Successive edits to an antibody Fv modelled on the tRNA methyltransferase TrmO

A lone histidine, set in a strand, was the most distinctive residue of the site studied here. The target was TrmO from Bacillota, which methylates the modified adenosine at position 37 of certain tRNAs. Every structure and every shift in binding described below was computed, and none was checked by experiment.

Target sequence: MKLVQIGCVHSPYKEKKDAPRQGKLKDTVSQIEIFDEYLSAMQRLSDLTHIIVLYWGDRADRSITMSPTPFDSEPIGVFASRSPNRPNPIAFCVCEIVAIKNNIIEVKNLDALDSSPVLDIKAYAAAIDAYPEAQRKGRGVHG

Starting antibody Fv, heavy chain (HC) and light chain (LC): VH: EVQLVESGGVLVKPGGSLKLSCAASGFTFEDYSMSWVRQTPEKRLEWVATIIPGIDITYYTDDVKGRFTVSRDNARNNLFLQMSHLRSEDTGIYYCSRGKNSRRMDFWGRGTTLTVSS VL: DIQMTQSPTSLSVSVGETVTITCRISENIFNALAWYQQKEGKSPQLLVYAADKLADGVPSRFSGSGSGTQYSLKINSLQSEDFGNYYCQHNKPNSRTFGGGTKVEIK

In silico complex, binder last:
């Protein structure tokens, strides 16, 4: 199985320490560059307000299978979390399209570090993708 | 025909400043990423700076950050590299290159030679 | 920082031989690797991009391969005009690192 990179991220987040907390992501615009052999895959992307961006966390520690939690003393398996450190650091981010300029998609809410490889883009469809009732059993999650 | 012609390379003393230019023709300049790459006397290739088309975001290798500035004039098809606080290790042949995207440099100019020496 | 190791540093070969040059990178780069040829006194020229795609006008005796952390350039039946220096390059917007180069010279 061979993944190909379809694009790359240009963002102000140069290192992990520069990435803002969740709330601050809403104020920052990032650019997704799509490589020229995939430009036809962008047809009608302008019809969408939101997309799913799958990108590679190339700064991740891939040896990690357990992560601490902010809410209790027991570590959690990385598959039960959104930890960036995991065996295959495929990151999932729902982004709002601000503008499309040739091969550049300008987005809000992308949490990717600068130069992150983009693996795939899918339409976000709220009727299919949204589960606002979802929660962890036994407690609510805040931020 | 695609052409990239670098100019401005001279002998400069350490601590000096210099601006390199690259005149482009034969393609739609504003659609391409433009880069500066230098070749040391030991024949190593070192990427220096890139400016991304349309959005004009700039990237620099670490050892030139704060000293070098890449810029472009799309109306006149020119790429520039403003250099300051030059060091002996900045000596080399400076090439201008273009790229359709961030994965390749598909055309290179002939280079202009910078020597930083006392 | 991405570490790149290009090998061998030099080759002495005869016309007609097959040459393989290897580039190893410290992390997965998803085929974002290019190969360049530089003949003496000339500027570099693109041979291969995206690991295995031949640039326009490059003879089919050149081929690129590899994935993940290891990539190769192969020259089948080397011709006299193929002598020179060869460089691999990893391409990210903020890190465009070249390998140390391989000198291919006549035996």
């Amino acid at each position: 199985m061979k993944l190909v990179q379809i694009g790359c991220v240009h963002s102000p987040y140069k290192e992990k320490k520069d990435a803002p907390r969740q709330g601050k992501l809403k104020d920052t615009v990032s650019q997704i560059e799509i490589f020229d052999e995939y430009l036809s895959a962008m047809q009608r992307l302008s019809d969408l307000t939101h997309i799913i961006v799958l990108y590679w966390g190339d700064r991740a520690d891939r040896s990690i299978t357990m992560s601490p939690t902010p809410f209790d003393s027991e570590p959690i398996g990385v598959f039960a979390s959104r930890s960036p450190n995991r065996p295959n650091p495929i990151a999932f981010c729902v982004c709002e399209i601000v503008a499309i300029k040739n091969n550049i998609i300008e987005v809000k809410n992308l949490d990717a570090l600068d130069s992150s490889p983009v693996l795939d883009i899918k339409a976000y469809a709220a009727a299919i993708d949204a589960y606002p009732e979802a929660q962890r059993k036994g407690r609510g999650v805040h931020g | 025909e695609v052409q990239l012609v670098e100019s401005g390379g001279v002998l400069v003393k350490p601590g000096g400043s210099l601006k390199l230019s690259c005149a482009a023709s034969g393609f739609t300049f504003e659609d391409y990423s433009m880069s500066w790459v230098r070749q040391t006397p030991e024949k190593r290739l070192e990427w220096v700076a890139t400016i991304i088309p349309g959005i004009d975001i700039t990237y620099y290798t670490d050892d030139v950050k704060g000293r070098f500035t890449v810029s472009r004039d799309n109306a006149r098809n020119n790429l520039f590299l403003q250099m300051s606080h030059l060091r002996s290790e900045d000596t080399g042949i400076y090439y201008c290159s273009r790229g359709k995207n961030s994965r390749r440099m598909d055309f290179w100019g002939r280079g202009t030679t910078l020597t930083v020496s006392s | 920082d991405i570490q790149m190791t290009q090998s061998p540093t030099s080759l002495s070969v005869s016309v007609g031989e097959t040459v393989t040059i290897t580039c190893r990178i410290s992390e997965n780069i998803f085929n974002a690797l290019a190969w360049y040829q530089q003949k003496e006194g000339k500027s570099p020229q693109l041979l291969v991009y995206a690991a295995d795609k031949l640039a326009d006008g490059v003879p089919s005796r050149f081929s690129g391969s590899g994935s993940g952390t290891q990539y190769s350039l192969k020259i089948n039946s080397l011709q006299s005009e193929d002598f020179g220096n060869y460089y691999c390059q990893h391409n990210k917007p903020n890190s465009r690192t070249f390998g140390g180069g391989t000198k291919v010279e006549i035996k």

Residues were numbered sequentially along each chain, and binder residues carry the label HC or LC. The histidine was target H10. In the starting model it was packed against HC I52 and HC Y59 from CDR-H2 and LC P93 from CDR-L3. To one side lay an acidic stretch of the target, E33, D36 and E37, with the aromatic F35 among them, and CDR-H3 faced it. To the other side, LC F30 in CDR-L1 rested on target L3, W56 and L119, while CDR-L3 reached target D58 and S115. In each round, edits were made to the parent sequence, the best design at that point.

The first round joined HC Y59Q + LC F30V, and the interaction between the target and this variant was predicted to suffer badly. The parent sequence was kept. HC Y59 had packed on target H10 and D114 and hydrogen-bonded to both, while LC F30 had covered L3, W56 and L119. The model gave no reliable placement for the variant, so its new contacts could not be read. Both edits removed an aromatic ring, a plausible cause, but the two effects could not be separated.

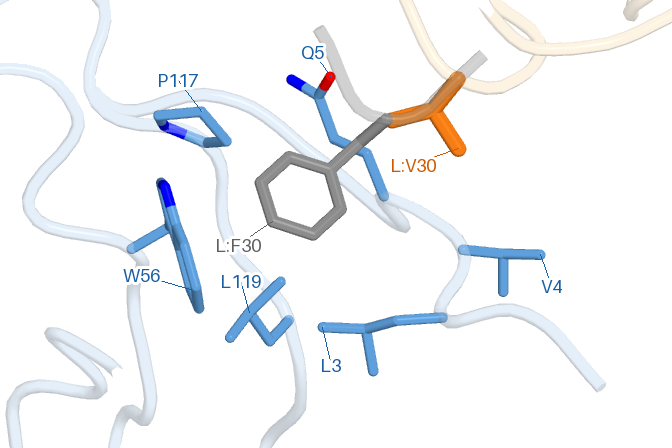
Close-up of LC F30V, with the old side chain in gray, the new one in orange and target residues L3, V4, Q5, W56, P117 and L119 in blue. Dashes in these pictures mark polar contacts in a single prediction; a bond that most other predictions lack is treated as absent in the text.

The second round made HC I57F + HC S102R, and binding to the target was predicted to go down by a large margin. Neither edit was carried forward. In CDR-H2, HC I57 had only skimmed target H10 and Q31. In CDR-H3, HC S102 had hydrogen-bonded to E33 through both its backbone and its side chain. Again no trustworthy pose emerged. Both replacements were much bulkier, which may have disturbed a close fit, though neither was tested alone.

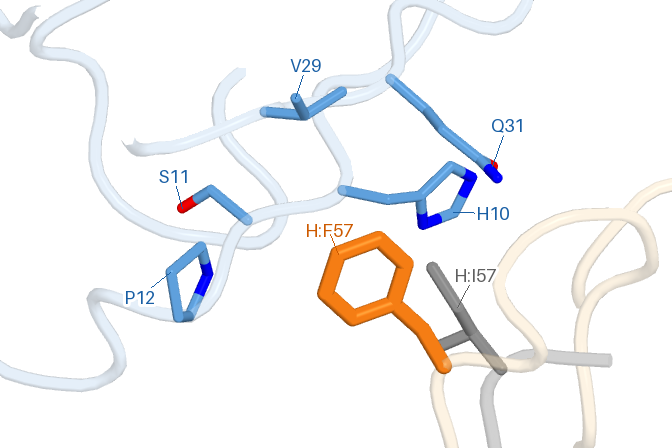
Close-up of HC I57F near target residues H10, S11, P12, V29 and Q31.

The third round tested LC N91I in CDR-L3, and our model estimated that it left binding about the same. The parent sequence therefore stayed in place. Neither the asparagine nor the isoleucine made a steady contact with the target, which probably explains the small effect. Elsewhere, LC K53 formed a salt bridge with target E37, without a predicted gain overall.

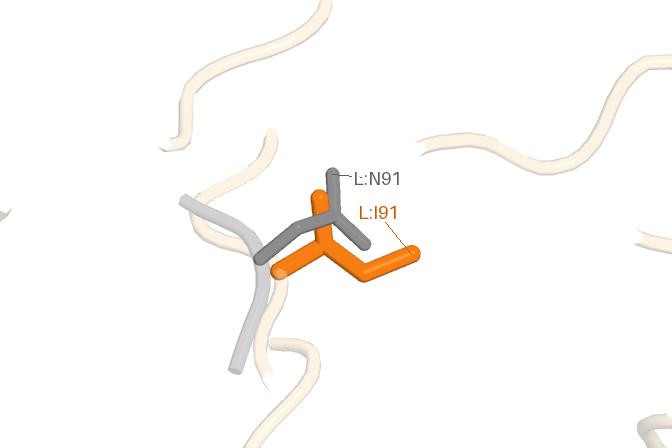
Close-up of LC N91I, with no target residue near enough to be drawn.

The fourth round made HC P53K in CDR-H2, and with it the interaction with the target was predicted to be strengthened. HC P53K became part of the parent sequence. The proline had no steady target contact, whereas the lysine came within light reach of target D36 and N103. A positive charge near an acidic residue probably suited this spot. HC I55 also gained packing on H10, while HC R103 gave up its salt bridge with D36 and kept the one with E37.

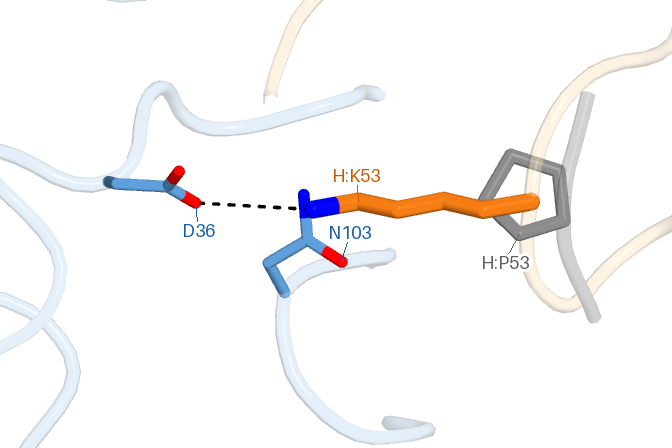
Close-up of HC P53K with target residues D36 and N103.

The fifth round set HC R103S, in CDR-H3, against the parent sequence, and its binding to the target was predicted to be superior. The serine was carried forward beside HC K53. The arginine had packed on target F35 and paired with E37; the serine kept only the packing. Losing a salt bridge would not by itself suggest a gain, but the neighbouring HC R104 took up a salt bridge with E37, which may have compensated. LC F30 also gained a backbone-to-backbone hydrogen bond with Q5.

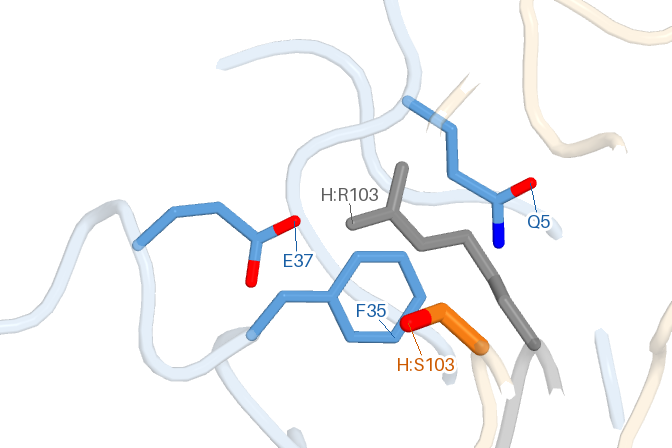
Close-up of HC R103S with target residues Q5, F35 and E37.

The sixth round paired HC S103E + LC A32N, and the interaction between the target and this variant was predicted to be essentially unaffected. Neither edit was kept. The glutamate still packed on target F35 but brought its negative charge close to that of E37, probably an unfavourable pairing. In CDR-L1, LC A32 had packed on Q5, while LC N32 made only slight contact with Q5 and P117. HC K53 gained a salt bridge with D36, and HC N101 a side-chain hydrogen bond to the D36 backbone, but LC F30 lost its bond with Q5. Gains and losses may have offset one another.

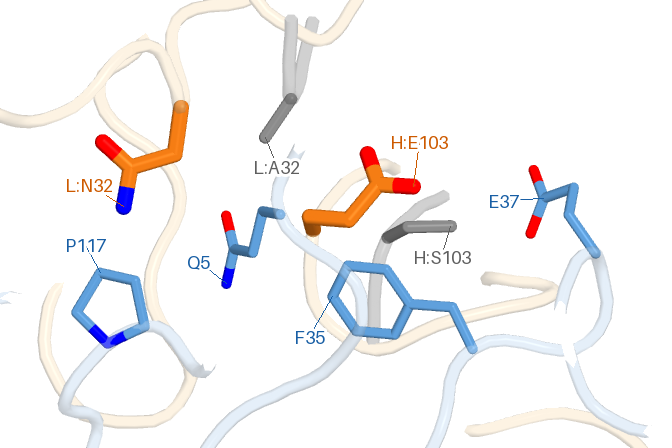
Close-up of HC S103E and LC A32N with target residues Q5, F35, E37 and P117.

The seventh round made LC N94L in CDR-L3, and binding to the target was predicted to go down sharply. The asparagine was retained. It had packed on target S115 and hydrogen-bonded to it through both backbone and side chain. The leucine kept the backbone bond and the packing, and added packing on D114, but could not replace the side-chain hydrogen bond. That loss of polarity beside a serine was the likeliest reason.

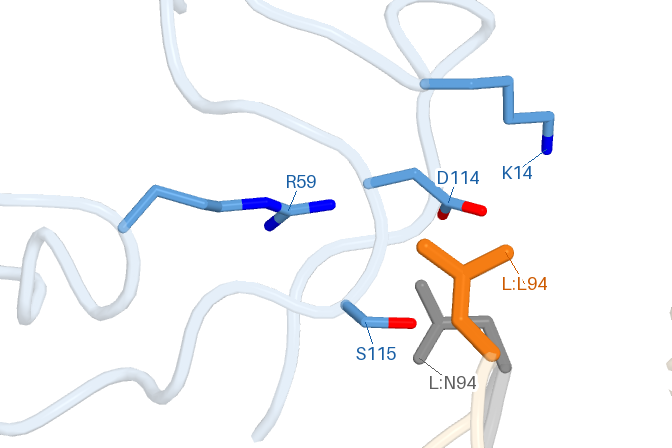
Close-up of LC N94L with target residues K14, R59, D114 and S115.

The eighth round changed the neighbouring residue, LC P93S, and our model estimated that this greatly diminished binding. The proline stayed. It had packed on target C8, H10 and S115, and the serine held no steady contact with any of them. The smaller, more polar side chain probably filled the space poorly. The disturbance spread along the loop, as LC K92 no longer packed on S115 and LC N94 lost its backbone hydrogen bond there.

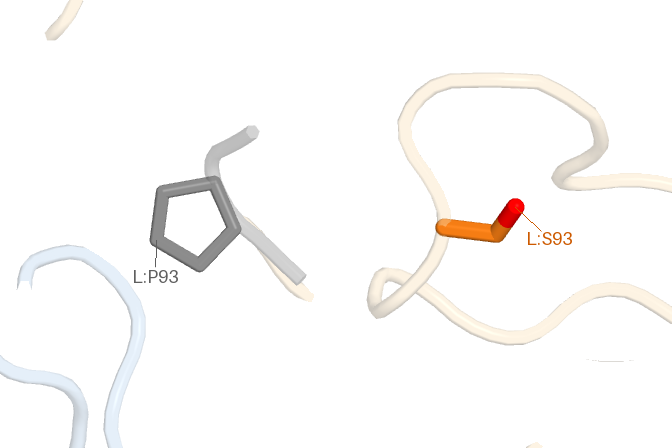
Close-up of LC P93S, with the old binder laid onto the new pose and no target residue near enough to be drawn.

The ninth round made HC I57D in CDR-H2, and the interaction with the target was predicted to be undermined. The isoleucine remained in the parent sequence. It had packed on target H10, which the aspartate scarcely reached. Exchanging a greasy side chain for a charged one probably cost that packing, and a new salt bridge between HC R104 and D36 did not make up for it in the prediction.

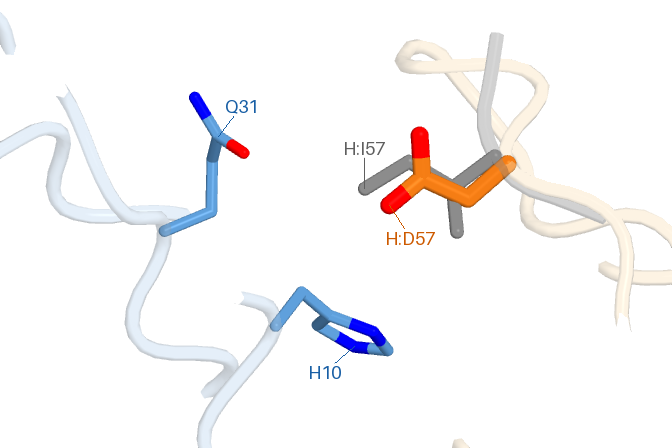
Close-up of HC I57D with target residues H10 and Q31.

The tenth round set HC S102D + LC F30V against the parent sequence, and its predicted binding to the target was nearly indistinguishable. Neither edit was adopted. HC S102 had held target E33 through backbone and side-chain hydrogen bonds; HC D102 lost both and only grazed F35, perhaps because acid repels acid. LC V30 kept the packing on L3, V4, Q5, W56 and L119 and added P117, but gave up the backbone bond with Q5. A new salt bridge from HC K53 to D36 may have helped balance the losses.

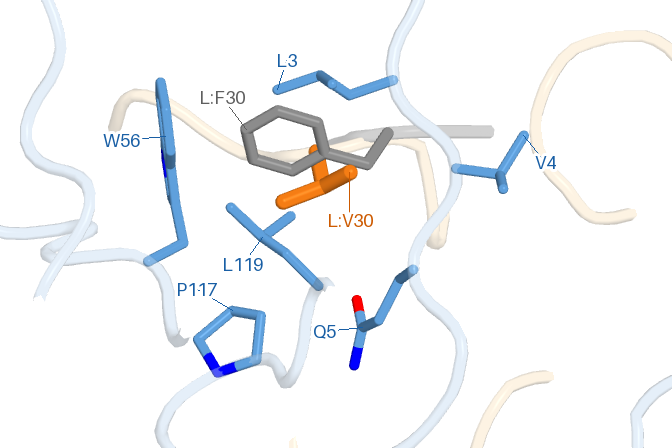
Close-up of LC F30V with target residues L3, V4, Q5, W56, P117 and L119.

The eleventh round joined LC F30D + LC K92R, and the interaction between the target and this variant was predicted to suffer severely. Both original residues were kept. LC F30 had lain against target L3, V4, Q5, W56 and L119, and LC K92 had paired with D58, close to the like-charged R59. No dependable pose was obtained. A charged aspartate was probably a poor match for so greasy a surface, but the share due to LC K92R remained unknown.

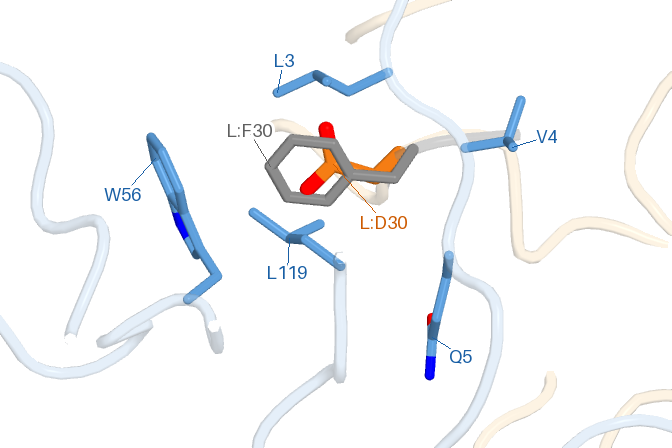
Close-up of LC F30D, with the variant laid onto the earlier design's pose beside target residues L3, V4, Q5, W56 and L119.

The twelfth round made LC A32N + LC K92G, and binding to the target was predicted to go down. The parent sequence was unchanged. LC N32 packed on target Q5, as the alanine had, and added a hydrogen bond to it. LC G92 lost the salt bridge with D58 and the packing on S115, and LC N94 lost its hydrogen bonds to S115. Missing charge and bulk at LC position 92 plausibly drove the decline, though the pair was not separated.

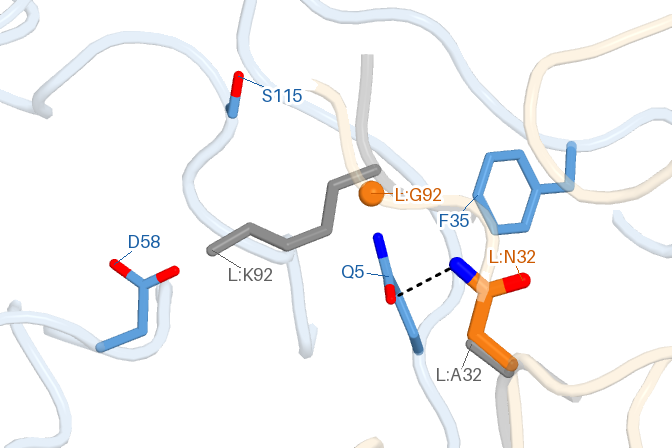
Close-up of LC A32N and LC K92G with target residues Q5, F35, D58 and S115.

The thirteenth round joined HC N101D + LC A32N, and our model estimated that the pair boosted binding. Both edits entered the parent sequence. In CDR-H3, HC N101 had packed on target F35; HC D101 kept that packing and added a side-chain hydrogen bond to the D36 backbone, despite sitting near the like charges of E33 and E37. LC N32 again hydrogen-bonded to Q5. The new hydrogen bonds may account for the gain, but it could not be assigned to either edit.

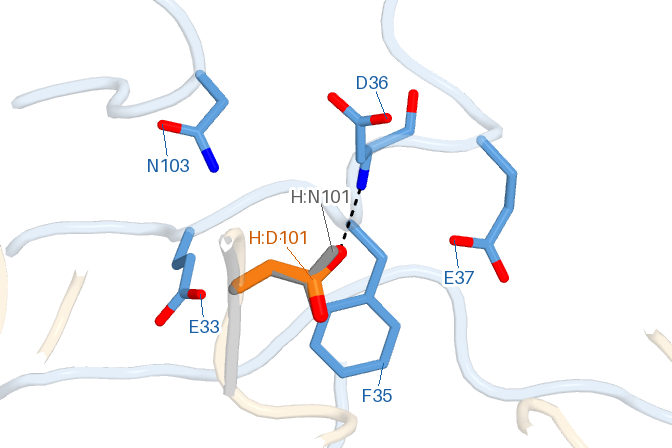
Close-up of HC N101D with target residues E33, F35, D36, E37 and N103.

The fourteenth round made HC Y59I in CDR-H2, and the interaction with the target was predicted to be heavily undermined. The tyrosine was kept. It had packed on target H10 and D114 and hydrogen-bonded to both, while the isoleucine just touched H10. An aliphatic side chain has neither a ring nor a hydroxyl, which probably explains the loss. LC N94 also stopped packing on S115.

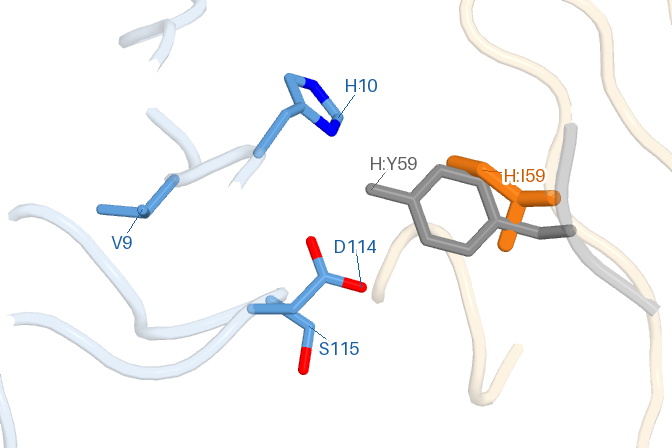
Close-up of HC Y59I with target residues V9, H10, D114 and S115.

The fifteenth round set HC S103D against the parent sequence, and its binding to the target was predicted to be inferior. The serine stayed. The aspartate still packed on target F35 but placed a negative charge close to E37, and repulsion there was the probable cause. HC D101 gained packing on D36, which did not rescue the prediction.

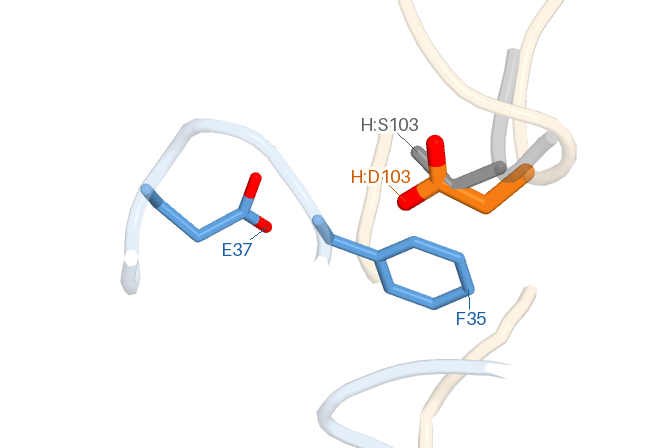
Close-up of HC S103D with target residues F35 and E37.

The best design was therefore the one from the thirteenth round, carrying HC P53K, HC R103S, HC N101D and LC A32N. It was predicted to bind far better than the starting antibody, with a confidently modelled interface.

Final antibody Fv, heavy chain and light chain: VH: EVQLVESGGVLVKPGGSLKLSCAASGFTFEDYSMSWVRQTPEKRLEWVATIIKGIDITYYTDDVKGRFTVSRDNARNNLFLQMSHLRSEDTGIYYCSRGKDSSRMDFWGRGTTLTVSS VL: DIQMTQSPTSLSVSVGETVTITCRISENIFNNLAWYQQKEGKSPQLLVYAADKLADGVPSRFSGSGSGTQYSLKINSLQSEDFGNYYCQHNKPNSRTFGGGTKVEIK

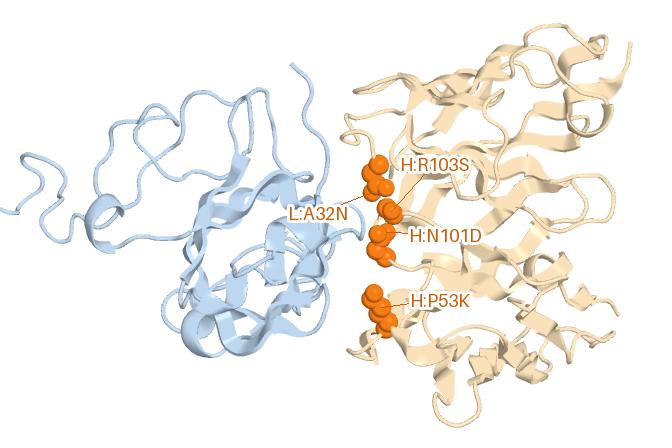
The whole final complex, with the target in pale blue, the binder in pale orange and the side chains that differ from the start shown as orange spheres.

Taken together, the predictions favored a binder that held target H10 with a ring and greasy side chains. HC Y59 was the clearest case, since isoleucine alone was heavily penalized and glutamine failed in a pair. HC I57 was better left aliphatic than made acidic. LC P93 and LC N94 carried the contact around S115, the first by packing and the second by a polar side chain, and neither single replacement was tolerated.

Against the acidic stretch, the predictions favored lysine at HC position 53 and a small, uncharged residue at HC position 103. Aspartate there was unfavorable, and glutamate brought no gain when paired with LC A32N. Acid was not excluded everywhere, because HC D101 belonged to a favorable pair in which it bonded to the D36 backbone. HC S102 bonded to E33, but its importance stayed uncertain, as arginine and aspartate were tried there only in pairs with different outcomes.

Over target L3, W56 and L119, a greasy side chain at LC position 30 was the safer choice: valine was tolerated in one pair, whereas aspartate appeared only in a pair that failed. LC K92, facing D58, seemed worth keeping, although both of its replacements were also tested in pairs. The chief things to avoid were lost packing at H10, lost polarity at S115 and added negative charge beside E37.